Side-chain changes at an antibody interface with Ribosome-binding factor A

The target was Ribosome-binding factor A from unclassified Candidatus Omnitrophota, with the sequence: MSLRMQKVNSELRRQLMEIIQQEVDDPNVGVLSITRVDTTNDLREAKVYFSLLDETQIARVQNILDKMNKFLRVSLGKRTHLKILPELRFIPDDTIRYSVDIYTRIEEIKKEEETRNNEHQENHQEDKQQ

The starting binder was an antibody Fv with the sequence: VH: EVQLVQSGAEVKKPGESLKISCKGSGYRFTYYWIGWVRQMPGKGLEWMGIILPDASVTRYSPSFQGQVTISADKSITTAYLQWSSLKASDTAMYYCARISPKYPDPFGHWGQGTLVTVSS VL: DIVMTQTPLSSPVTLGQPASISCRSSQSLLDEDGDTFLYWLQQRPGQPPRLLIYEASNRASGVPDRFSGSGAGTDFTLKISRVEAEDVGVYYCMQNLQLPYTFGGGTKVEIK

Folding the sequences together gives this model.
Amino acid sequence: MSLRMQKVNSELRRQLMEIIQQEVDDPNVGVLSITRVDTTNDLREAKVYFSLLDETQIARVQNILDKMNKFLRVSLGKRTHLKILPELRFIPDDTIRYSVDIYTRIEEIKKEEETRNNEHQENHQEDKQQ
Amino acid sequence: EVQLVQSGAEVKKPGESLKISCKGSGYRFTYYWIGWVRQMPGKGLEWMGIILPDASVTRYSPSFQGQVTISADKSITTAYLQWSSLKASDTAMYYCARISPKYPDPFGHWGQGTLVTVSS
Amino acid sequence: DIVMTQTPLSSPVTLGQPASISCRSSQSLLDEDGDTFLYWLQQRPGQPPRLLIYEASNRASGVPDRFSGSGAGTDFTLKISRVEAEDVGVYYCMQNLQLPYTFGGGTKVEIK
Repeated sequence: MSLRMQKVNSELRRQLMEIIQQEVDDPNVGVLSITRVDTTNDLREAKVYFSLLDETQIARVQNILDKMNKFLRVSLGKRTHLKILPELRFIPDDTIRYSVDIYTRIEEIKKEEETRNNEHQENHQEDKQQ
Repeated sequence: EVQLVQSGAEVKKPGESLKISCKGSGYRFTYYWIGWVRQMPGKGLEWMGIILPDASVTRYSPSFQGQVTISADKSITTAYLQWSSLKASDTAMYYCARISPKYPDPFGHWGQGTLVTVSS
Repeated sequence: DIVMTQTPLSSPVTLGQPASISCRSSQSLLDEDGDTFLYWLQQRPGQPPRLLIYEASNRASGVPDRFSGSGAGTDFTLKISRVEAEDVGVYYCMQNLQLPYTFGGGTKVEIK
């Protein structure tokens, strides 16, 4: 990925977070994070990855964001210097959930090792859903 | 026209593996969640889980977490429901349904169902 | 989990007479945008479920106007103004406000 595309993705991520935080009244949308943006080289489409604190709302929040696509693109046009504004596609980001699961497991193993002080065994378990 | 076409009926023994399919057509497959629903003989509907094929993001009902695997192959616009080791209690009709991100058609498209029979 | 409770379990009805089905959720199905996440499904004998009503009160495409949905918050009703032979089947309410999605236990409508 080129340096130009890295800058485009970073700027889109930042601007989308600001627009959503400022303009959207739904509390579940207000607590989301835009974690990554992957824009095609021709600037026609951008995959916008998001995460939520409340996993039960993931499909509903995606639907809300998709319904706001035109509004978000117009708002981006007012805030960016891009010649072409990409179509936005919102995709849930499971990377953070997966990382939290692994971190929790590692902390459990470290705690067991500290307690025993003489046994060392690493167990990696992935609770990956996908 | 939006269609969900499921694989045919299955007769299996306990302990065997199984993967049933739901092929979507007439729409952009990766843009919509696909859900799986179980109906045990003479019983109601139970939601099992959903998948968004583009990112393979899945969410399971707690009752089915760890019991089945939901997956998709976007190159052939197909979602799957899979067991590693079937039990007699898995005997049921299984439906897939498209979950629309846009009103007014959430749950407006269902597959025809796949009957799974697990017996000794 | 949002529990969905349907009554009655069975509704035998004379042809041409009305039928009424109740669904109660354990918590409000109204979101902060004013949308209601309550749906009614029809399952005729030997067939997959079919969407009848979305967002509590809106008929899905191709659904006859003798079907109507009403209610808000936690209490919802499906009415069939004049039951026809083709209306025999099991009716389910369901919610998709939050995961896990849940269904009512079903109401069997049959001709007596």

All structures and binding changes described here were computational predictions, not experimental observations.

The first trial, H:D54Q + H:T58L, was computed to be strongly unfavorable. (H: and L: mark the binder's heavy and light chains, target residues have no prefix, and each chain is numbered sequentially.) In the parent, meaning the best design so far, H:D54 in CDR-H2 formed salt bridges with K47 and R89 and lay against R89, whereas H:T58 only grazed D94. The variant could not be placed reliably on the target. Removing a negative charge beside basic residues was a likely cause, although neither change was tested alone.

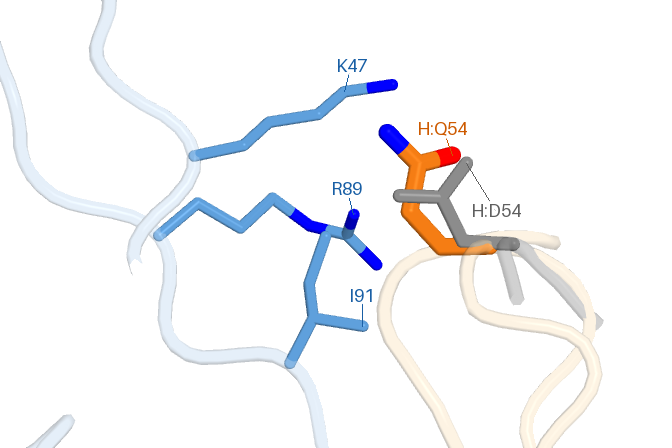
H:D54Q overlaid on the parent's pose near K47, R89 and I91, with the old side chain in gray, the new one in orange and target residues in blue. In every panel, a dashed line is a polar contact in that particular model; a bond that most other predictions lack is treated as absent in the text.

In the second trial, L:L99E was computed to be unfavorable. This CDR-L3 leucine had rested against T56, and their backbones had shared a hydrogen bond. Glutamate left the binding arrangement uncertain. Since it can make the same backbone bond, the cost probably came from replacing a nonpolar side chain with a charged one.

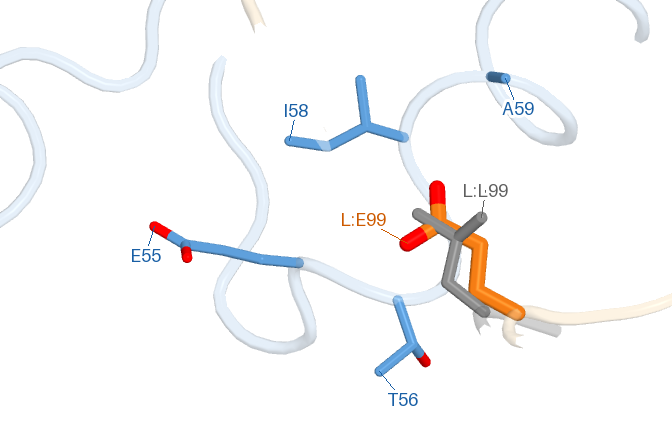
L:L99E with target residues E55, T56, I58 and A59.

The third trial combined H:W33I + H:P101E, and the computed effect was highly unfavorable. H:W33 in CDR-H1 had covered I58, A59 and P92 while hydrogen bonding to Q62. H:P101 in CDR-H3 had met N63 through packing and a backbone hydrogen bond. No dependable complex emerged for the variant. Isoleucine lacks both the broad ring and the side-chain donor of tryptophan, but losing the rigid proline could also have contributed.

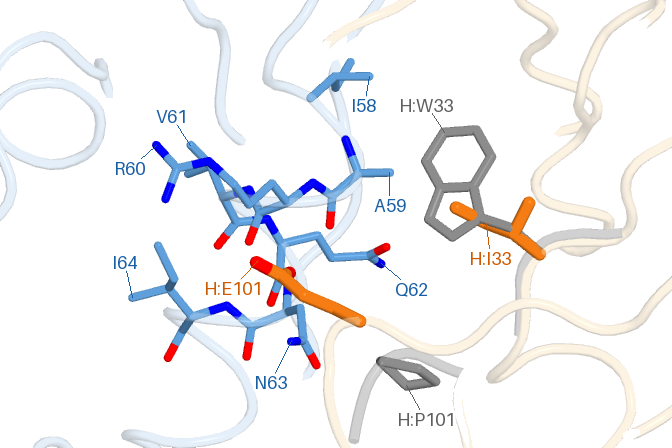
H:W33I + H:P101E overlaid on the parent's pose beside target residues I58 through I64.

H:W33S + H:T58L, the fourth trial, was also computed to be strongly unfavorable. The variant had no well-defined pose, and serine would be far too small to span the surface that tryptophan had covered. The result was consistent with a need for a large ring at H:33, though the accompanying change prevented a firm attribution.

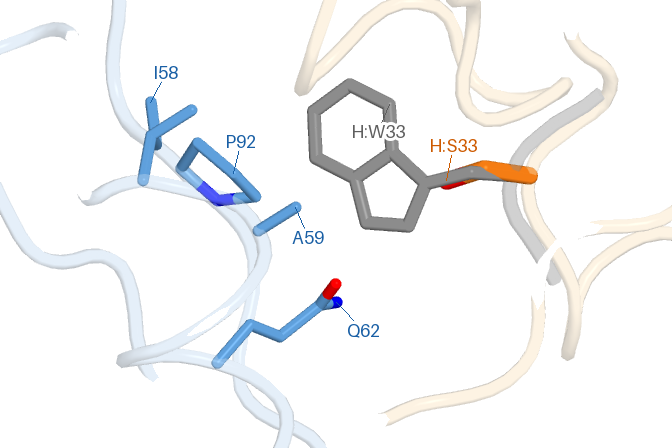
H:W33S overlaid on the parent's pose with I58, A59, Q62 and P92.

For L:L99G in the fifth trial, the computed outcome was very unfavorable, and the binder's position became uncertain. Glycine removed the side chain that had leaned on T56. Its flexibility may also have loosened the stretch of backbone that bonded to that residue.

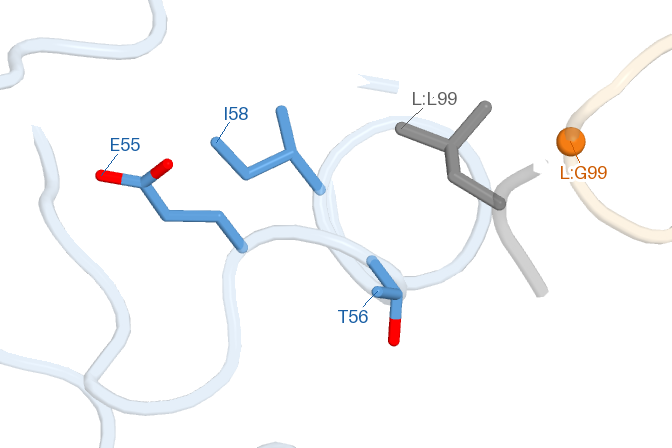
L:L99G with target residues E55, T56 and I58.

The sixth trial introduced H:T30E + L:D35K, a pair computed to be heavily unfavorable. In the parent, the backbone of H:T30 in CDR-H1 hydrogen bonded to R89, and L:D35 in CDR-L1 lay just within reach of K67. A lysine there might have repelled K67, but without a trustworthy structure of the variant, or separate tests, the cause remained open.

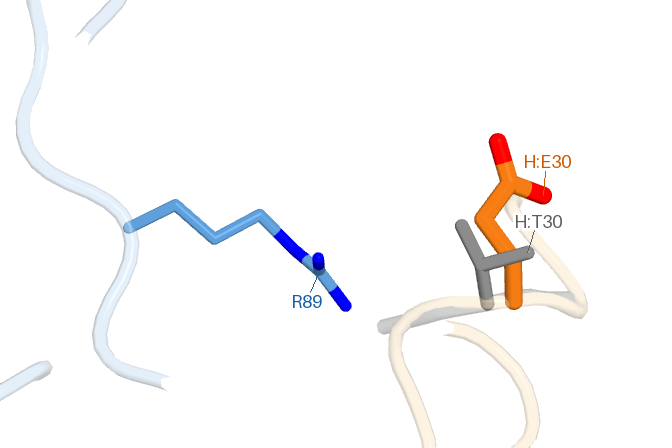
H:T30E overlaid on the parent's pose next to R89.

H:R59E was computed to be strongly unfavorable in the seventh trial. The CDR-H2 arginine had formed salt bridges with the target's E55 and D94 and packed against I58, despite the nearby positive charge of R97. No reliable pose was found after the charge reversal, which presumably turned attraction to these acidic residues into repulsion.

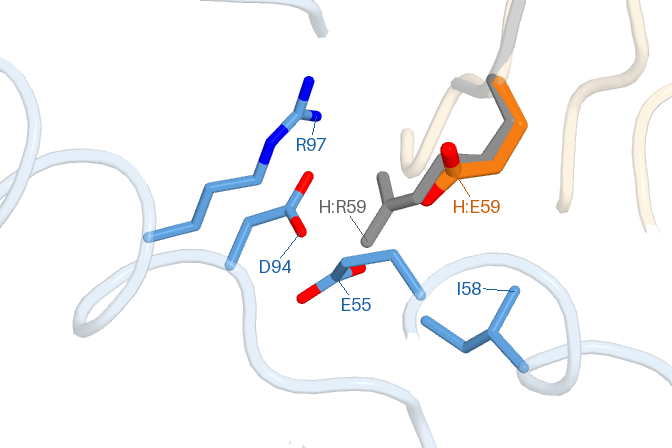
H:R59E overlaid on the parent's pose among target residues E55, I58, D94 and R97.

The eighth trial, L:L99Q, gave a very unfavorable computed result and no settled binding arrangement. Glutamine is neutral, so charge alone could not account for the sensitivity of this position, and loss of leucine's nonpolar contact with T56 was a more consistent explanation. The contacts did not reveal why glutamine fared worse than glutamate.

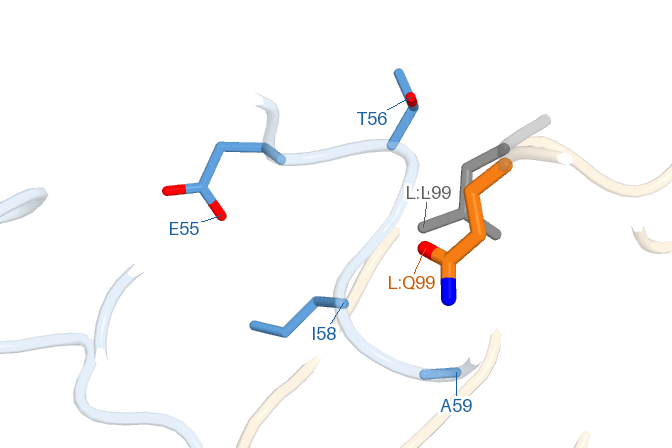
L:L99Q overlaid on the parent's pose with target residues E55, T56, I58 and A59.

In the ninth trial, H:Y103F + L:Y101I was computed to be highly unfavorable. H:Y103 in CDR-H3 had only brushed N63 and K67, and L:Y101 in CDR-L3 had scarcely reached A59, yet the variant could not be positioned with confidence. Such light contacts did not explain the loss. One or both tyrosines may have supported the shape of the loops.

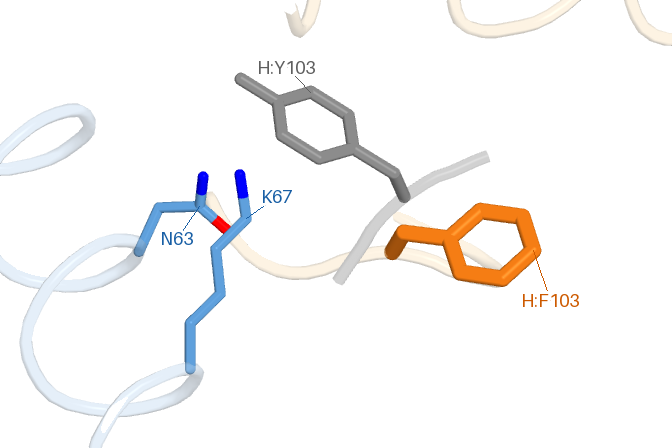
H:Y103F with target residues N63 and K67.

H:P101T, the tenth trial, was computed to be roughly neutral. Threonine still lay against N63 but lost the backbone hydrogen bond to it. Elsewhere, L:D35 gained a salt bridge with K67, L:E32 came near the like-charged D26, and the backbone of L:L97 lost its hydrogen bond to Q57. These shifts may have offset one another, and the change was not retained.

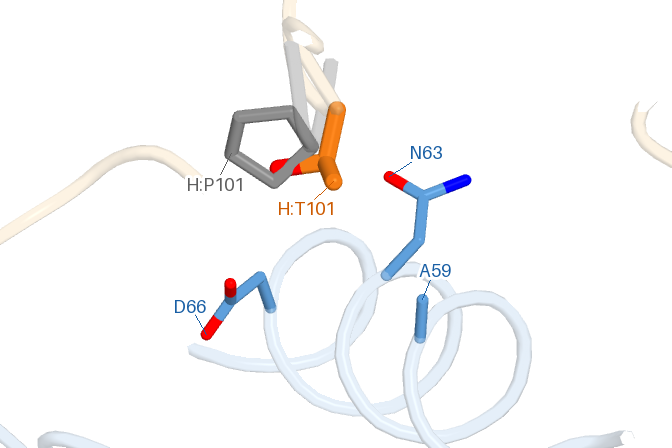
H:P101T with target residues A59, N63 and D66.

The eleventh trial tested H:R59Y, which was computed to be strongly unfavorable and yielded no credible pose. Tyrosine offered bulk for packing against I58 but could not reproduce the salt bridges to the target's E55 and D94. Together with H:R59E, this suggested that the site needed a positive charge. The starting design remained the parent.

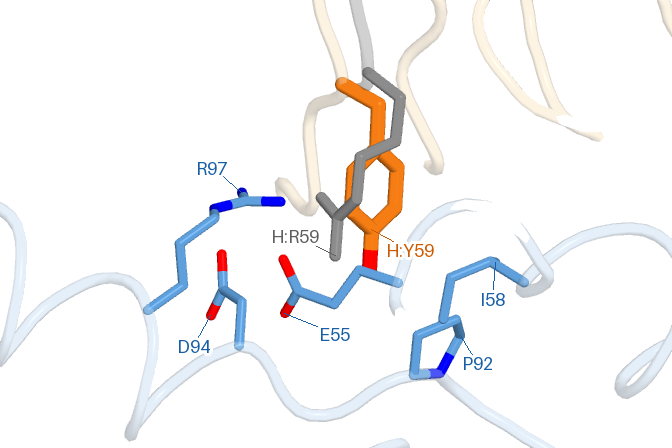
H:R59Y with target residues E55, I58, P92, D94 and R97.

In the twelfth trial, H:A55E was computed to be favorable. The CDR-H2 alanine had made only marginal contact with I91 and P92. Glutamate reached further, forming a salt bridge with K47 and a hydrogen bond with Y49 while lying against Y49 and I91. Its charged tip and aliphatic stem appeared to suit this mixed basic and nonpolar strand surface. The gains evidently outweighed the loss of packing between H:W33 and I58 and between H:L52 and P92, and of the L:L97 backbone bond to Q57. This variant became the parent.

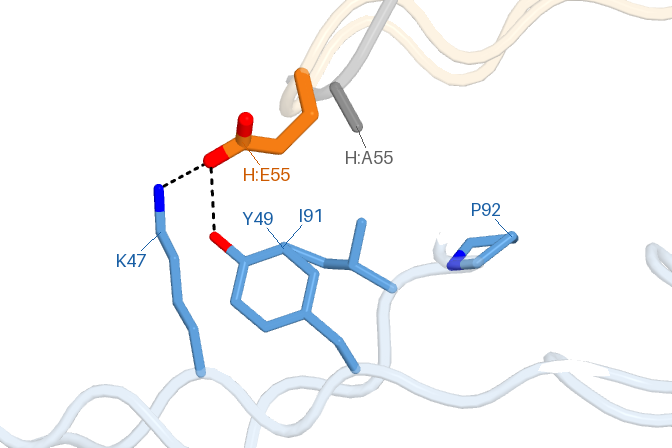
H:A55E with target residues K47, Y49, I91 and P92.

The thirteenth trial added H:Y31Q + L:D33N, with a favorable computed outcome. L:D33 in CDR-L1 had sat close to the similarly charged D26, and asparagine, neutral but of nearly the same shape, hydrogen bonded to it instead. In CDR-H1, glutamine kept only a trace of the contact that H:Y31 had made with R89, and the backbone bond from H:P101 to N63 was also lost. Relief of repulsion at D26 was a plausible source of the gain, but neither change was isolated. Both were carried forward.

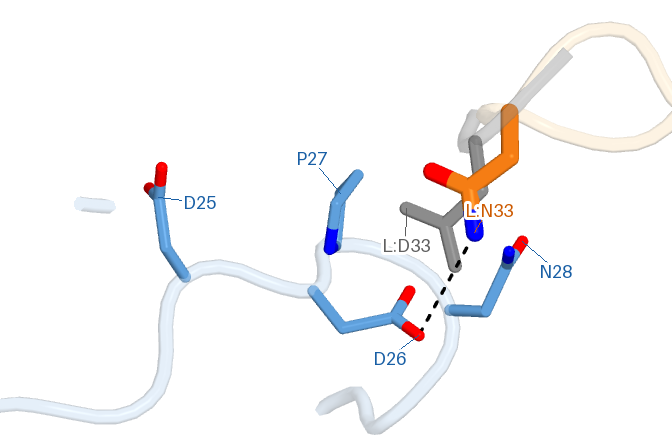
L:D33N with target residues D25, D26, P27 and N28.

L:L99I was computed to be unfavorable in the fourteenth trial and was not kept. Isoleucine preserved both the backbone hydrogen bond and the packing with T56, so the contacts did not explain the result. Its branch lies closer to the backbone than that of leucine, which suggested that shape mattered here as well as nonpolar character.

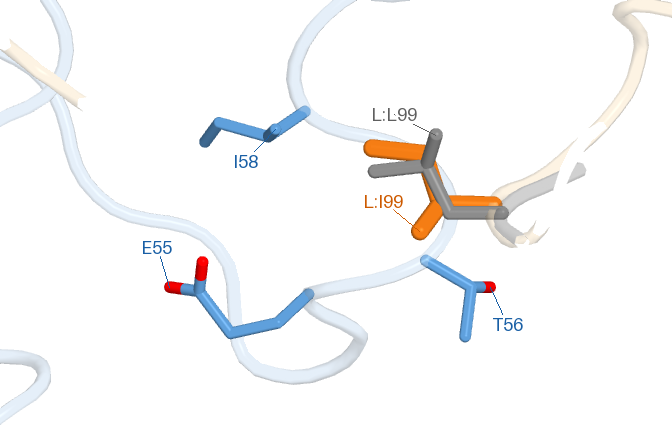
L:L99I with target residues E55, T56 and I58.

The fifteenth trial, H:E55P + L:D31S, was computed to be very unfavorable. Proline removed the side chain that had engaged K47, Y49 and I91, and may have strained CDR-H2. Serine removed the charge of L:D31, a CDR-L1 residue that had formed a salt bridge with R60 and had both touched and hydrogen bonded to N28. Either loss could have left the variant without a dependable pose, and the parent was unchanged.

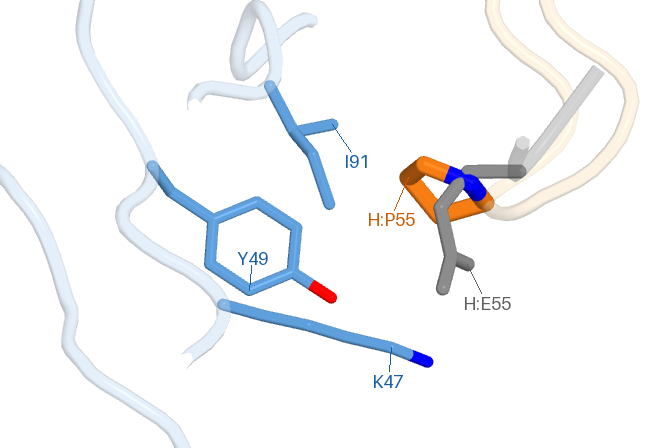
H:E55P with target residues K47, Y49 and I91.

In the sixteenth trial, the computed effect of L:N96G was favorable. This CDR-L3 position only skimmed R60 both before and after the change. The differences arose in the heavy chain, where H:K102 and H:Y103 gained backbone hydrogen bonds to N63 relative to the parent, and H:R59 ceased to rest on I58. Glycine may have given the neighboring CDR-H3 room to settle against the target helix. The change was retained.

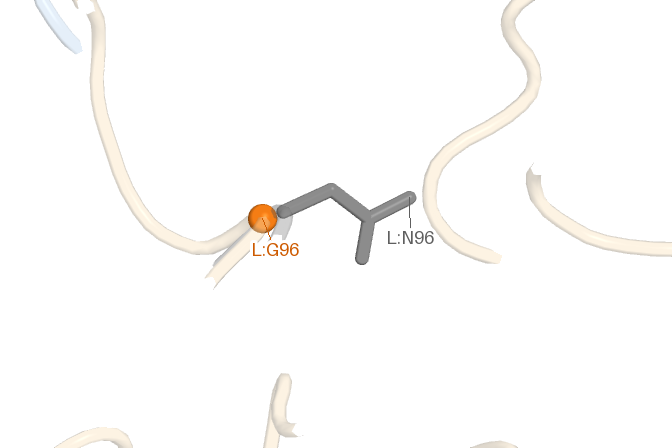
Close-up of L:N96G, with no target residue near enough to be drawn.

The best design overall carried H:Y31Q + H:A55E + L:D33N + L:N96G. It was computed to be far more favorable than the starting design, and its interface was predicted with confidence. Its sequence was: VH: EVQLVQSGAEVKKPGESLKISCKGSGYRFTQYWIGWVRQMPGKGLEWMGIILPDESVTRYSPSFQGQVTISADKSITTAYLQWSSLKASDTAMYYCARISPKYPDPFGHWGQGTLVTVSS VL: DIVMTQTPLSSPVTLGQPASISCRSSQSLLDENGDTFLYWLQQRPGQPPRLLIYEASNRASGVPDRFSGSGAGTDFTLKISRVEAEDVGVYYCMQGLQLPYTFGGGTKVEIK

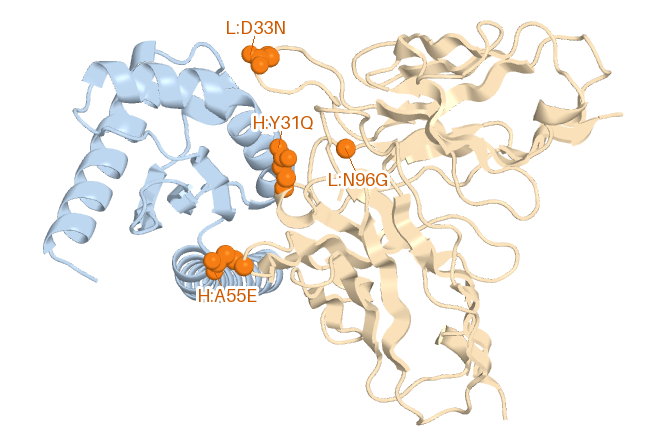
The final complex, with the target in pale blue, the binder in pale orange and the side chains that differ from the start as orange spheres.

Taken together, the predictions favored a binder that matched the target's charges patch by patch. Acidic side chains at H:54 and H:55 suited the region of K47 and R89, with glutamate at H:55 long enough to reach Y49 and I91 as well. Arginine at H:59 suited the target's E55 and D94. In the final model, H:R28 also paired with E45 and E87, although that position was never varied, and L:D31 paired with R60. A neutral amide at L:33 faced D26, a preference inferred from a combined change.

Around these charges, the predictions favored leucine at L:99 against T56 and glycine at L:96, with the CDR-H3 backbone bonded to N63. Less directly, they supported tryptophan at H:33 over A59, Q62 and P92. They argued against an acidic or aromatic replacement for H:R59, and against glycine, polar residues or even isoleucine at L:99. On the evidence of paired changes only, they also discouraged removing the acids that faced K47, R89 and R60, or replacing H:Y103 and L:Y101 together merely because their contacts with the target looked slight.